The target was a Sel1 repeat family protein from Segatella copri, or possibly one domain of it. Its site was a largely helical surface, with adjoining loops, that mixed polar, charged and hydrophobic side chains. The binder was a nanobody, numbered sequentially along its chain rather than by an antibody convention.

Target sequence: MKKERETANKYRQQALEGDLMAMNNMGVCYAQGIGVVEDHVMAFQWYMKAAELGDIYACYNVAECYYQGDGVEQDFERALHWYLIAAEKGDVQSQVNAANAFYLGQGTKEDHVKAHQWWLKAAQGGHLQSHSPRI

Starting binder sequence: QVQLVESGGGLVRTGGSLRLSCAASGSTFSYKGMKWYRQAPGLQREWIATIASGGNTVYASSVEGRFTGSRENEETVYLYLNNLEPEDTAVYYCEVRVRGESPSYWGQGTQVTVSS

Modelled complex:
């Protein structure tokens, strides 16, 4: 689509100029085929570039890629690593996902105390529905 | 099988605002984000925004700055339409793709009408 291509081209130019949000948004474009051919490996690479430079959305997206095996080999330990980075930066969904990982021992040793600490922090950010673990 | 329901459309005067919502149901789906499209009378359906699973929104240039996407939770997203113009008159649709599946799921659409 012409509008999708315009959007992807804009983000690509901004990302080349060092805009972290644009780097993450290039990842979204590749993950969903917005103005580019869908490519999950390229999406992961763009997310990782932004995440290493500190973009909070990108940290979450990298964690999701590792969690799902999307564009990269599935790795729950690395997923938790990036969820924790995003969670420390205030990302509520990452706080929930980190809590779930500690509760289930996914990519980490099971730790219900730490799980409840992260769920409490997520609830303070307004995510009340996620206090219960999801199996 | 995913079901999508859009709501929040209506009649509004130029310069007005609306909040559209898209609610997905399907207890086992994993989605990559929700896309908003619109189709004005006599025109092709056009992409206008994508709300990524992480919560950020990617916009078409025609609506950037006037429309704002947000994510309520994993099943529900909003699209806030501000500073509406008659050219924004359209049926607004949401679409989701389930991870690992080819076909998209679409809602029935919600009509937005902007009067001068």
């Amino acid at each position: 689509m012409k509008k999708e291509r315009e959007t992807a081209n804009k983000y690509r130019q901004q990302a080349l100029e060092g805009d972290l949000m644009a780097m993450n948004n290039m990842g979204v474009c590749y993950a969903q085929g917005i103005g580019v051919v869908e490519d999950h490996v390229m999406a992961f690479q763009w997310y990782m570039k932004a995440a290493e430079l500190g973009d909070i959305y990108a940290c979450y997206n990298v964690a999701e890629c590792y969690y799902q095996g999307d564009g990269v080999e599935q790795d729950f330990e690395r997923a938790l690593h990036w969820y924790l980075i995003a969670a420390e930066k205030g990302d509520v969904q990452s706080q929930v996902n980190a809590a779930n990982a500690f509760y289930l021992g996914q990519g980490t040793k099971e730790d219900h105390v730490k799980a409840h600490q992260w769920w409490l922090k997520a609830a303070q950010g307004g995510h009340l529905q996620s206090h219960s673990p999801r199996i | 099988q995913v079901q999508l329901v859009e709501s929040g459309g209506g009649l509004v005067r130029t310069g007005g605002s609306l909040r559209l919502s898209c609610a997905a149901s399907g207890s086992t789906f994993s989605y990559k984000g929700m896309k908003w499209y619109r189709q004005a009378p006599g025109l092709q359906r056009e992409w206008i925004a994508t709300i990524a699973s992480g919560g950020n929104t990617v916009y078409a240039s025609s609506v950037e700055g006037r429309f704002t996407g947000s994510r309520e939770n994993e099943e529900t997203v909003y699209l806030y339409l501000n500073n509406l113009e008659p050219e924004d008159t359209a049926v607004y649709y949401c679409e989701v793709r389930v991870r690992g599946e080819s076909p998209s799921y679409w809602g029935q659409g919600t009509q937005v009408t902007v009067s001068s």

All structures were models, and effects on binding were computed from them rather than measured. In the starting model, the binder's CDR2 and framework Trp47 lay against target Val28, Ile34 and nearby residues, while CDR1 and CDR3 reached toward target Glu38. Every mutation was made in the binder, and each trial was compared with the baseline, the best design up to that point.

In trial 1, Val58 to Ala in CDR2 was predicted to be strongly detrimental to binding. Val58 had rested against target Tyr11, Asn25 and Val28, and the variant could not be docked reliably. Removing the valine's methyl groups probably left this partly hydrophobic patch underfilled.

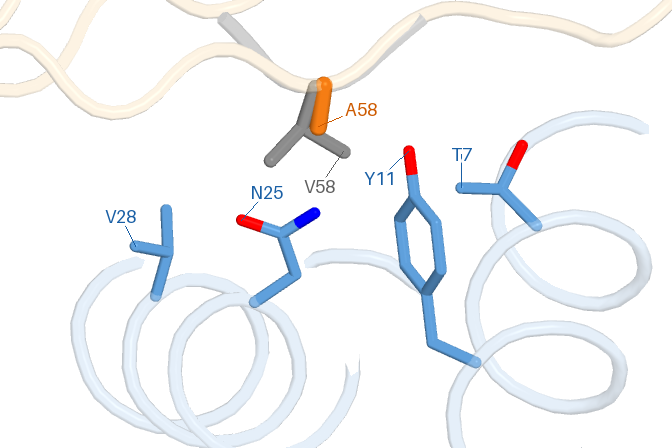
Val58 to Ala laid onto the baseline pose near target Tyr11, Asn25 and Val28, with the old side chain gray, the new one orange and target residues blue. Each close-up shows one of several predicted models, with close polar atoms joined by dashes; the text goes by what most predictions agree on, which may be fewer bonds.

Trial 2 combined Thr50 to Glu and Val58 to Phe, both in CDR2, and the predicted outcome was a large decline. No dependable pose emerged. Glutamate may have been unsuited to the hydrophobic target Ile34, which Thr50 had touched, or phenylalanine may have been too large for the valine's niche.

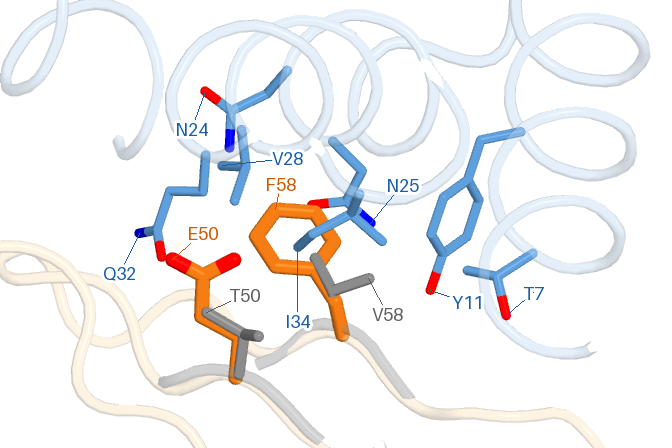
Thr50 to Glu and Val58 to Phe laid onto the baseline pose near target Tyr11, Val28 and Ile34.

With Gly54 to Met in CDR2 and Arg99 to Gln in CDR3, the trial 3 binder was predicted to fall far below the baseline. Its placement was uncertain. Gly54 had grazed target Tyr57, Tyr60 and Asn61, where methionine may have lacked room, but losing the contact between Arg99 and target Gln68 could also have mattered.

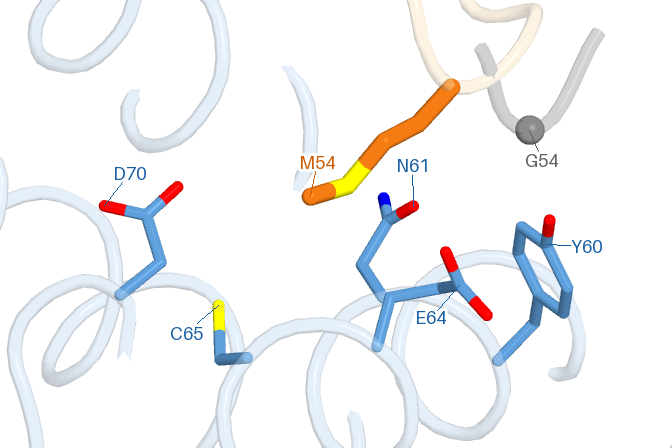
Gly54 to Met near target Tyr60, Asn61 and Glu64.

In trial 4, Lys32 to Leu in CDR1 was predicted to be neutral and was not retained. Leucine kept the backbone hydrogen bond to target Gln32 and the packing against target His40, but lost the salt bridge to target Glu38 and the hydrogen bond to His40. These exposed polar interactions apparently contributed little overall.

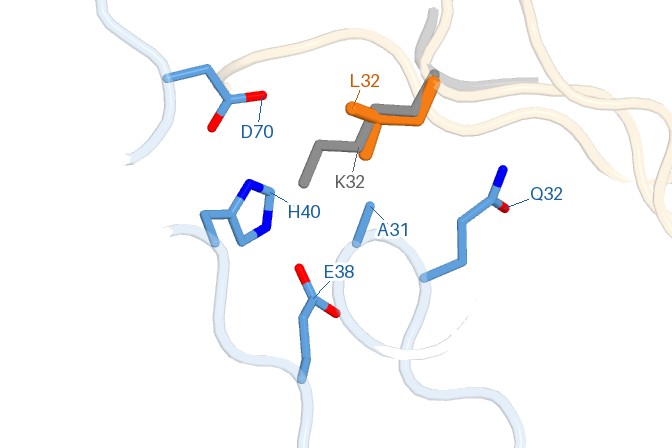
Lys32 to Leu near target Gln32, Glu38 and His40.

Trial 5 introduced Gly33 to Arg in CDR1 with Gly54 to Ser and Val58 to Phe, and modelled binding declined sharply. There was no trustworthy pose. Both glycines had skimmed the target, Gly33 at target Gln32, and all three substitutions added bulk. Crowding was plausible, though no single mutation could be blamed.

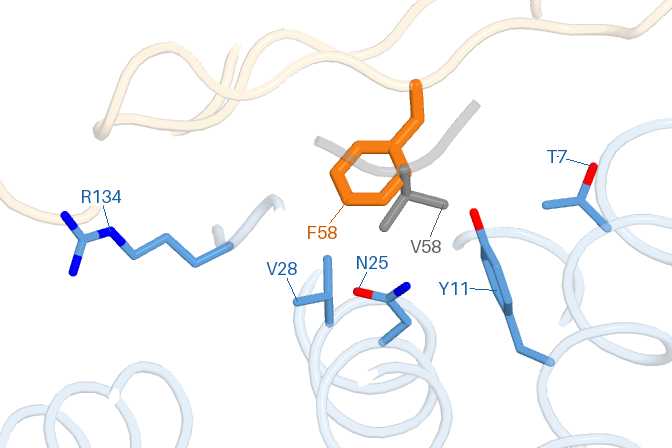
Val58 to Phe near target Tyr11, Asn25 and Val28.

Carrying Gly55 to Phe in CDR2 and Arg97 to Asn in CDR3, the trial 6 binder was expected to underperform the baseline. It could not be placed with confidence. Asparagine could not reproduce the salt bridge from Arg97 to target Glu38, and a ring replacing the glycine near target Tyr57 may have strained the loop.

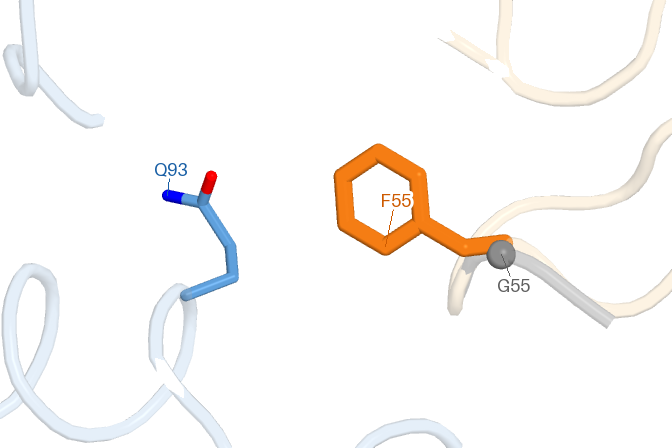
Gly55 to Phe with target Gln93.

In trial 7, Thr50 to Ser with Arg99 to Lys was predicted to make no difference, and the baseline stood. Ser50 exchanged packing against target Ile34 for a hydrogen bond to target Gln32, while Lys99 hydrogen-bonded to the backbone of target Gln68 instead of lying against that residue. The binder's Gly54 backbone gained a hydrogen bond to target Asn61, but its Glu74 approached the like-charged target Glu64. Gains and losses may have cancelled.

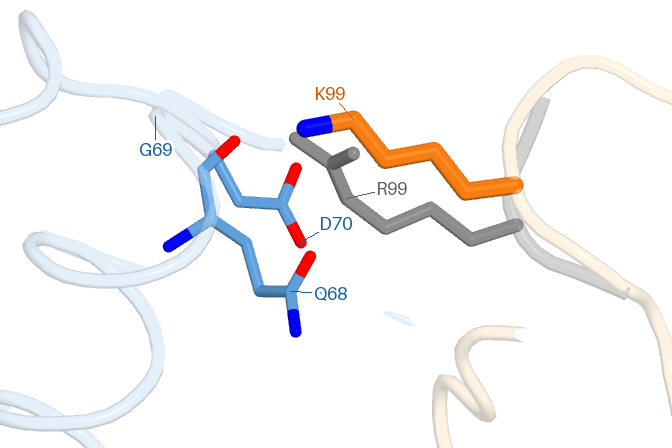
Arg99 to Lys near target Gln68, Gly69 and Asp70.

Trial 8 paired Ala52 to Ile with Asn56 to Asp, both in CDR2, and the computed result was a steep decline. No convincing complex formed. Ala52 had touched target Val28, while Asn56 had hydrogen-bonded to target Asn25 and leaned against target Tyr57. Either the added bulk or an acid lacking the amide's hydrogen-bond donor could have been responsible.

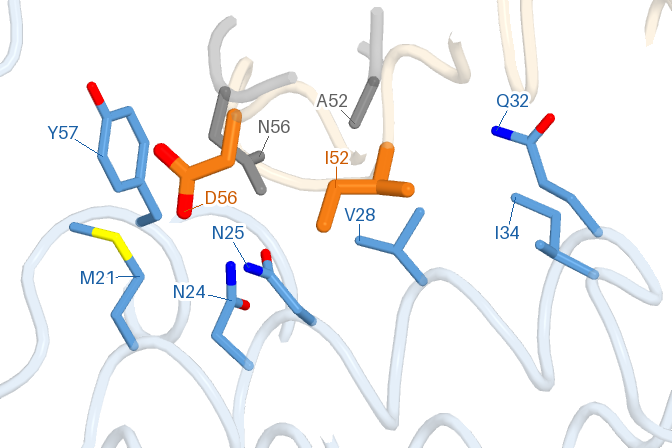
Ala52 to Ile and Asn56 to Asp laid onto the baseline pose near target Asn25, Val28 and Tyr57.

With Asn56 to Gln and, in CDR3, Pro103 to Asp, the trial 9 binder was predicted to outbind the baseline, which it replaced. The longer amide gave up the hydrogen bond to target Asn25 but reached target Val28 while staying against target Tyr57. Binder Lys32 lost its packing with target His40. Neither residue at position 103 contacted the target steadily, though an indirect effect remained possible.

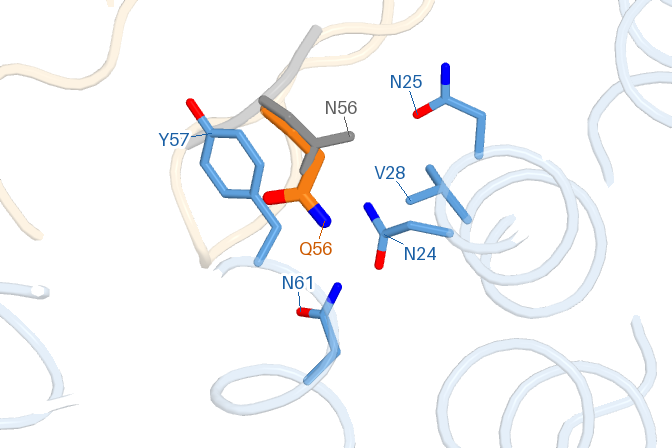
Asn56 to Gln near target Asn25, Val28 and Tyr57.

In trial 10, Ala52 to Ile alone was predicted to be beneficial and was carried forward. Isoleucine touched target Gln32 as well as Val28, apparently filling space that alanine had left. Binder Ser53 gained a hydrogen bond to target Tyr60, and Gln56 left Val28 to hydrogen-bond with target Asn24 and Asn61. The binder lost the salt bridge from Glu46 to target Lys3 and the contact of Val58 with target Asn25. In hindsight, Asp56 was the likelier liability in trial 8.

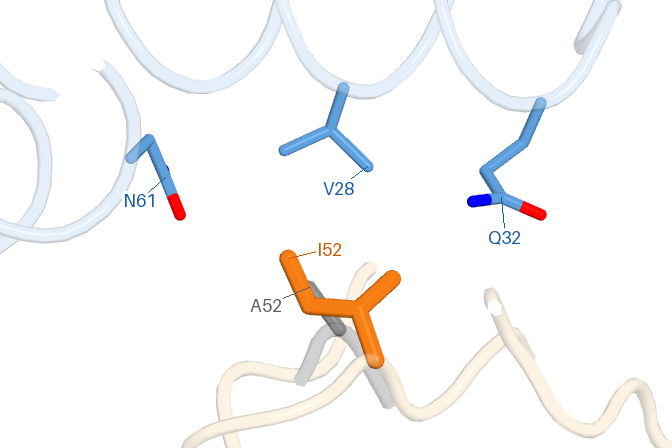
Ala52 to Ile near target Val28, Gln32 and Asn61.

Trial 11 made the mutations Lys32 to Arg and Gln56 to Tyr, and predicted binding declined. Arg32 kept the salt bridge that the lysine by then made with target Asp70 and added contacts with target His40. Tyr56 lay against target Asn25, Val28 and Tyr57 and hydrogen-bonded to Asn25, but forfeited the bonds to target Asn24 and Asn61. Binder Trp47 and Tyr59 lost contacts with target Lys3 and Thr7, respectively. The ring may have been a poor substitute for the amide.

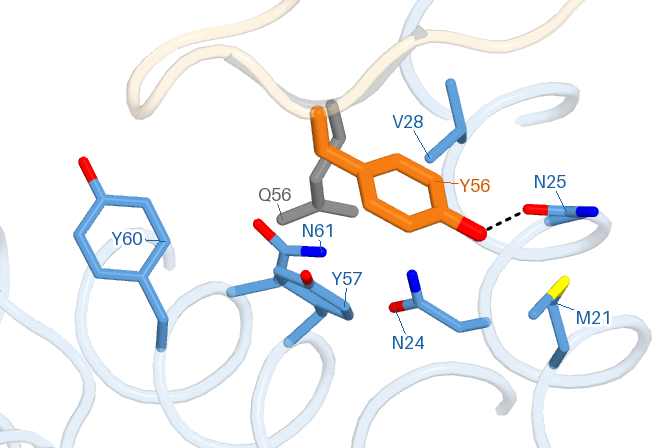
Gln56 to Tyr near target Asn24, Asn25, Val28, Tyr57 and Asn61.

With Gly33 to Ala and Thr50 to Lys, the trial 12 binder was expected to bind far less well than the baseline. Its pose was unresolved. Thr50 had sat against target Gln32 and Ile34, probably a poor setting for a long, charged side chain, and even a methyl group at position 33 might have crowded Gln32.

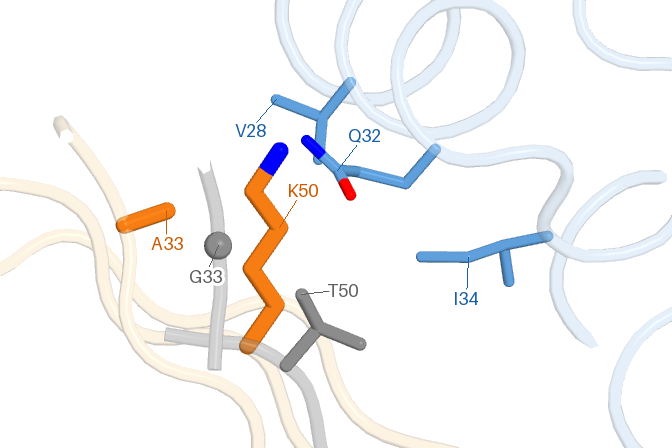
Gly33 to Ala and Thr50 to Lys near target Val28, Gln32 and Ile34.

In trial 13, Thr28 to Ile in CDR1 with Thr50 to Val was predicted to be beneficial, and both entered the baseline. Valine kept the contacts with target Gln32 and Ile34 while replacing a hydroxyl with a methyl, which plausibly suited Ile34. Binder position 28 made no steady contact before or after, but neighbouring Phe29 now touched target Arg134, so credit could not be assigned. Binder Ser62 replaced Trp47 against target Lys3.

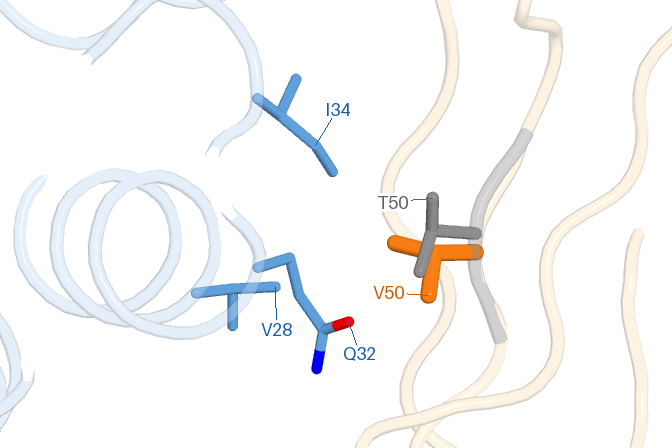
Thr50 to Val near target Val28, Gln32 and Ile34.

Trial 14 combined Val50 to Thr with Gly100 to Tyr in CDR3, and the predicted outcome was a decline. Threonine still touched target Gln32 and Ile34. Tyr100 added a hydrogen bond to the backbone of target Gln68, where glycine had made no lasting contact, and binder Ser62 left target Lys3. The result was consistent with a nonpolar preference at position 50, without isolating it.

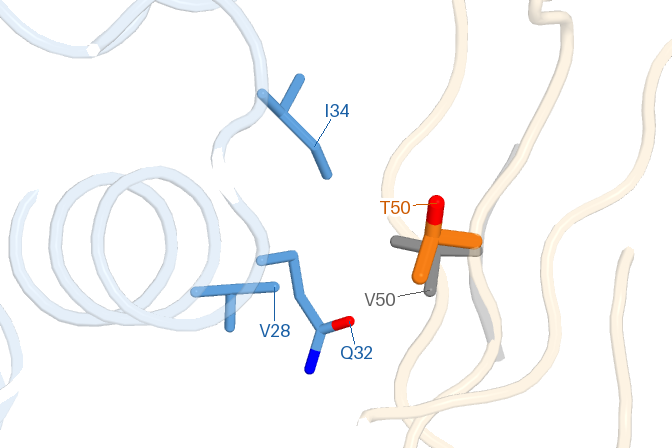
Val50 to Thr near target Val28, Gln32 and Ile34.

With Met34 to Phe in CDR1, Gln56 to Asn and Gly100 to Tyr, the trial 15 binder was predicted to surpass the baseline, and all three were kept. Asn56 preserved the glutamine's hydrogen bonds to target Asn24 and Asn61 and its contact with target Tyr57. Binder positions 34 and 100 had no persistent target contact. The backbone hydrogen bond to target Gln32 moved from binder Lys32 to Gly33. Binder Lys35 and Trp47 gained contacts with target Ile34 and Lys3, respectively, while Phe29 and Ser62 lost theirs. The contacts did not clearly explain the gain.

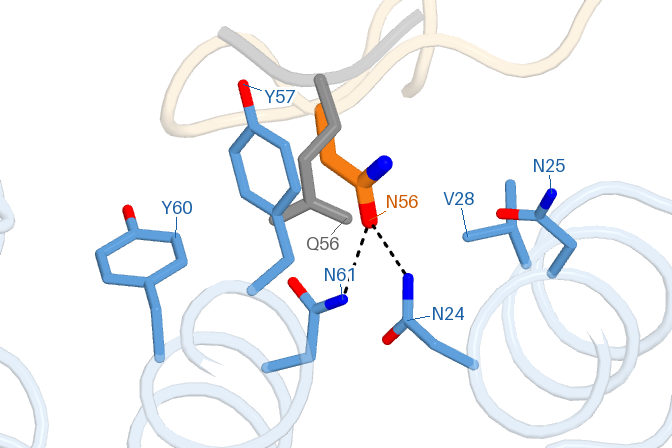
Gln56 to Asn near target Asn24, Tyr57 and Asn61.

In trial 16, Asn56 to Gly with Tyr59 to Arg, both in CDR2, was predicted to be highly detrimental. Glycine lost the hydrogen bonds to target Asn24 and Asn61 and the packing with target Tyr57, and binder Gly33 lost its bond to target Gln32. Tyr59 had only brushed target Thr7 and Tyr11, whereas Arg59 made a backbone hydrogen bond to Thr7. Removal of the amide was the likelier cause.

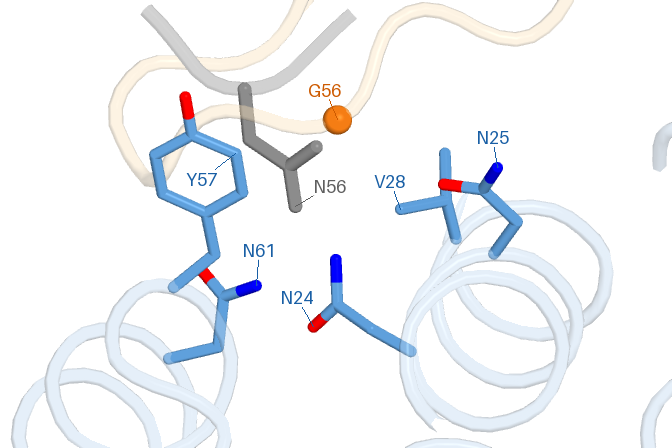
Asn56 to Gly near target Asn24, Tyr57 and Asn61.

Trial 17 introduced Val50 to Thr and Ile52 to Thr, and computed binding fell markedly. The threonines still touched target Ile34 and Val28, respectively, but both lost target Gln32. Binder Gly33, Lys35 and Ser53 lost interactions with target Gln32, Ile34 and Tyr60, in that order. New hydrogen bonds from binder Asn56 to target Asn25 and from the Tyr59 backbone to target Thr7 did not compensate. More polar side chains apparently loosened this patch.

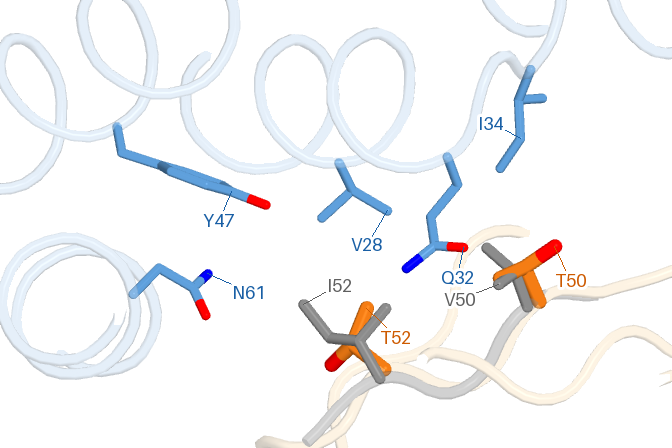
Val50 to Thr and Ile52 to Thr near target Val28, Gln32 and Ile34.

The best design overall came from trial 15 and was predicted to bind far better than the start, with a confidently modelled interface. It carried Thr28 to Ile, Met34 to Phe, Thr50 to Val, Ala52 to Ile, Gly100 to Tyr and Pro103 to Asp, with position 56 restored to Asn.

Final binder sequence: QVQLVESGGGLVRTGGSLRLSCAASGSIFSYKGFKWYRQAPGLQREWIAVIISGGNTVYASSVEGRFTGSRENEETVYLYLNNLEPEDTAVYYCEVRVRYESDSYWGQGTQVTVSS

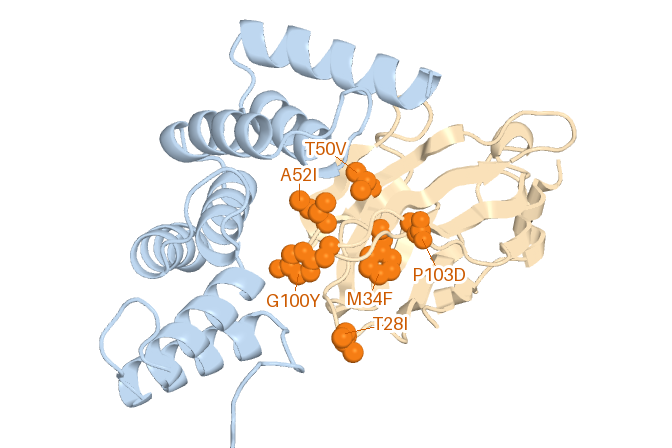
The final complex, with the target pale blue, the binder pale orange and side chains differing from the start as orange spheres.

The predictions favored branched, nonpolar binder side chains over target Val28, Gln32 and Ile34: Ile52, Val58 and, less directly supported, Val50. They also favored an amide, Asn or Gln, at binder position 56, hydrogen-bonding to target Asn24 and Asn61 beside Tyr57. Binder Trp47, Lys35 and Ser53 supported this centre but were never varied. At the edges, binder Arg97 and Arg99 paired with target Glu38 and Asp70, and binder Glu64 with target Lys10, while position 32 tolerated the loss of its charge.

The predictions argued against shrinking binder Val58 to Ala. With less certainty, because these mutations came in combinations, they also disfavored Phe58, charged residues at position 50, Thr52, Asp, Tyr or Gly at position 56, and side chains added to the binder's glycines at 33, 54 and 55.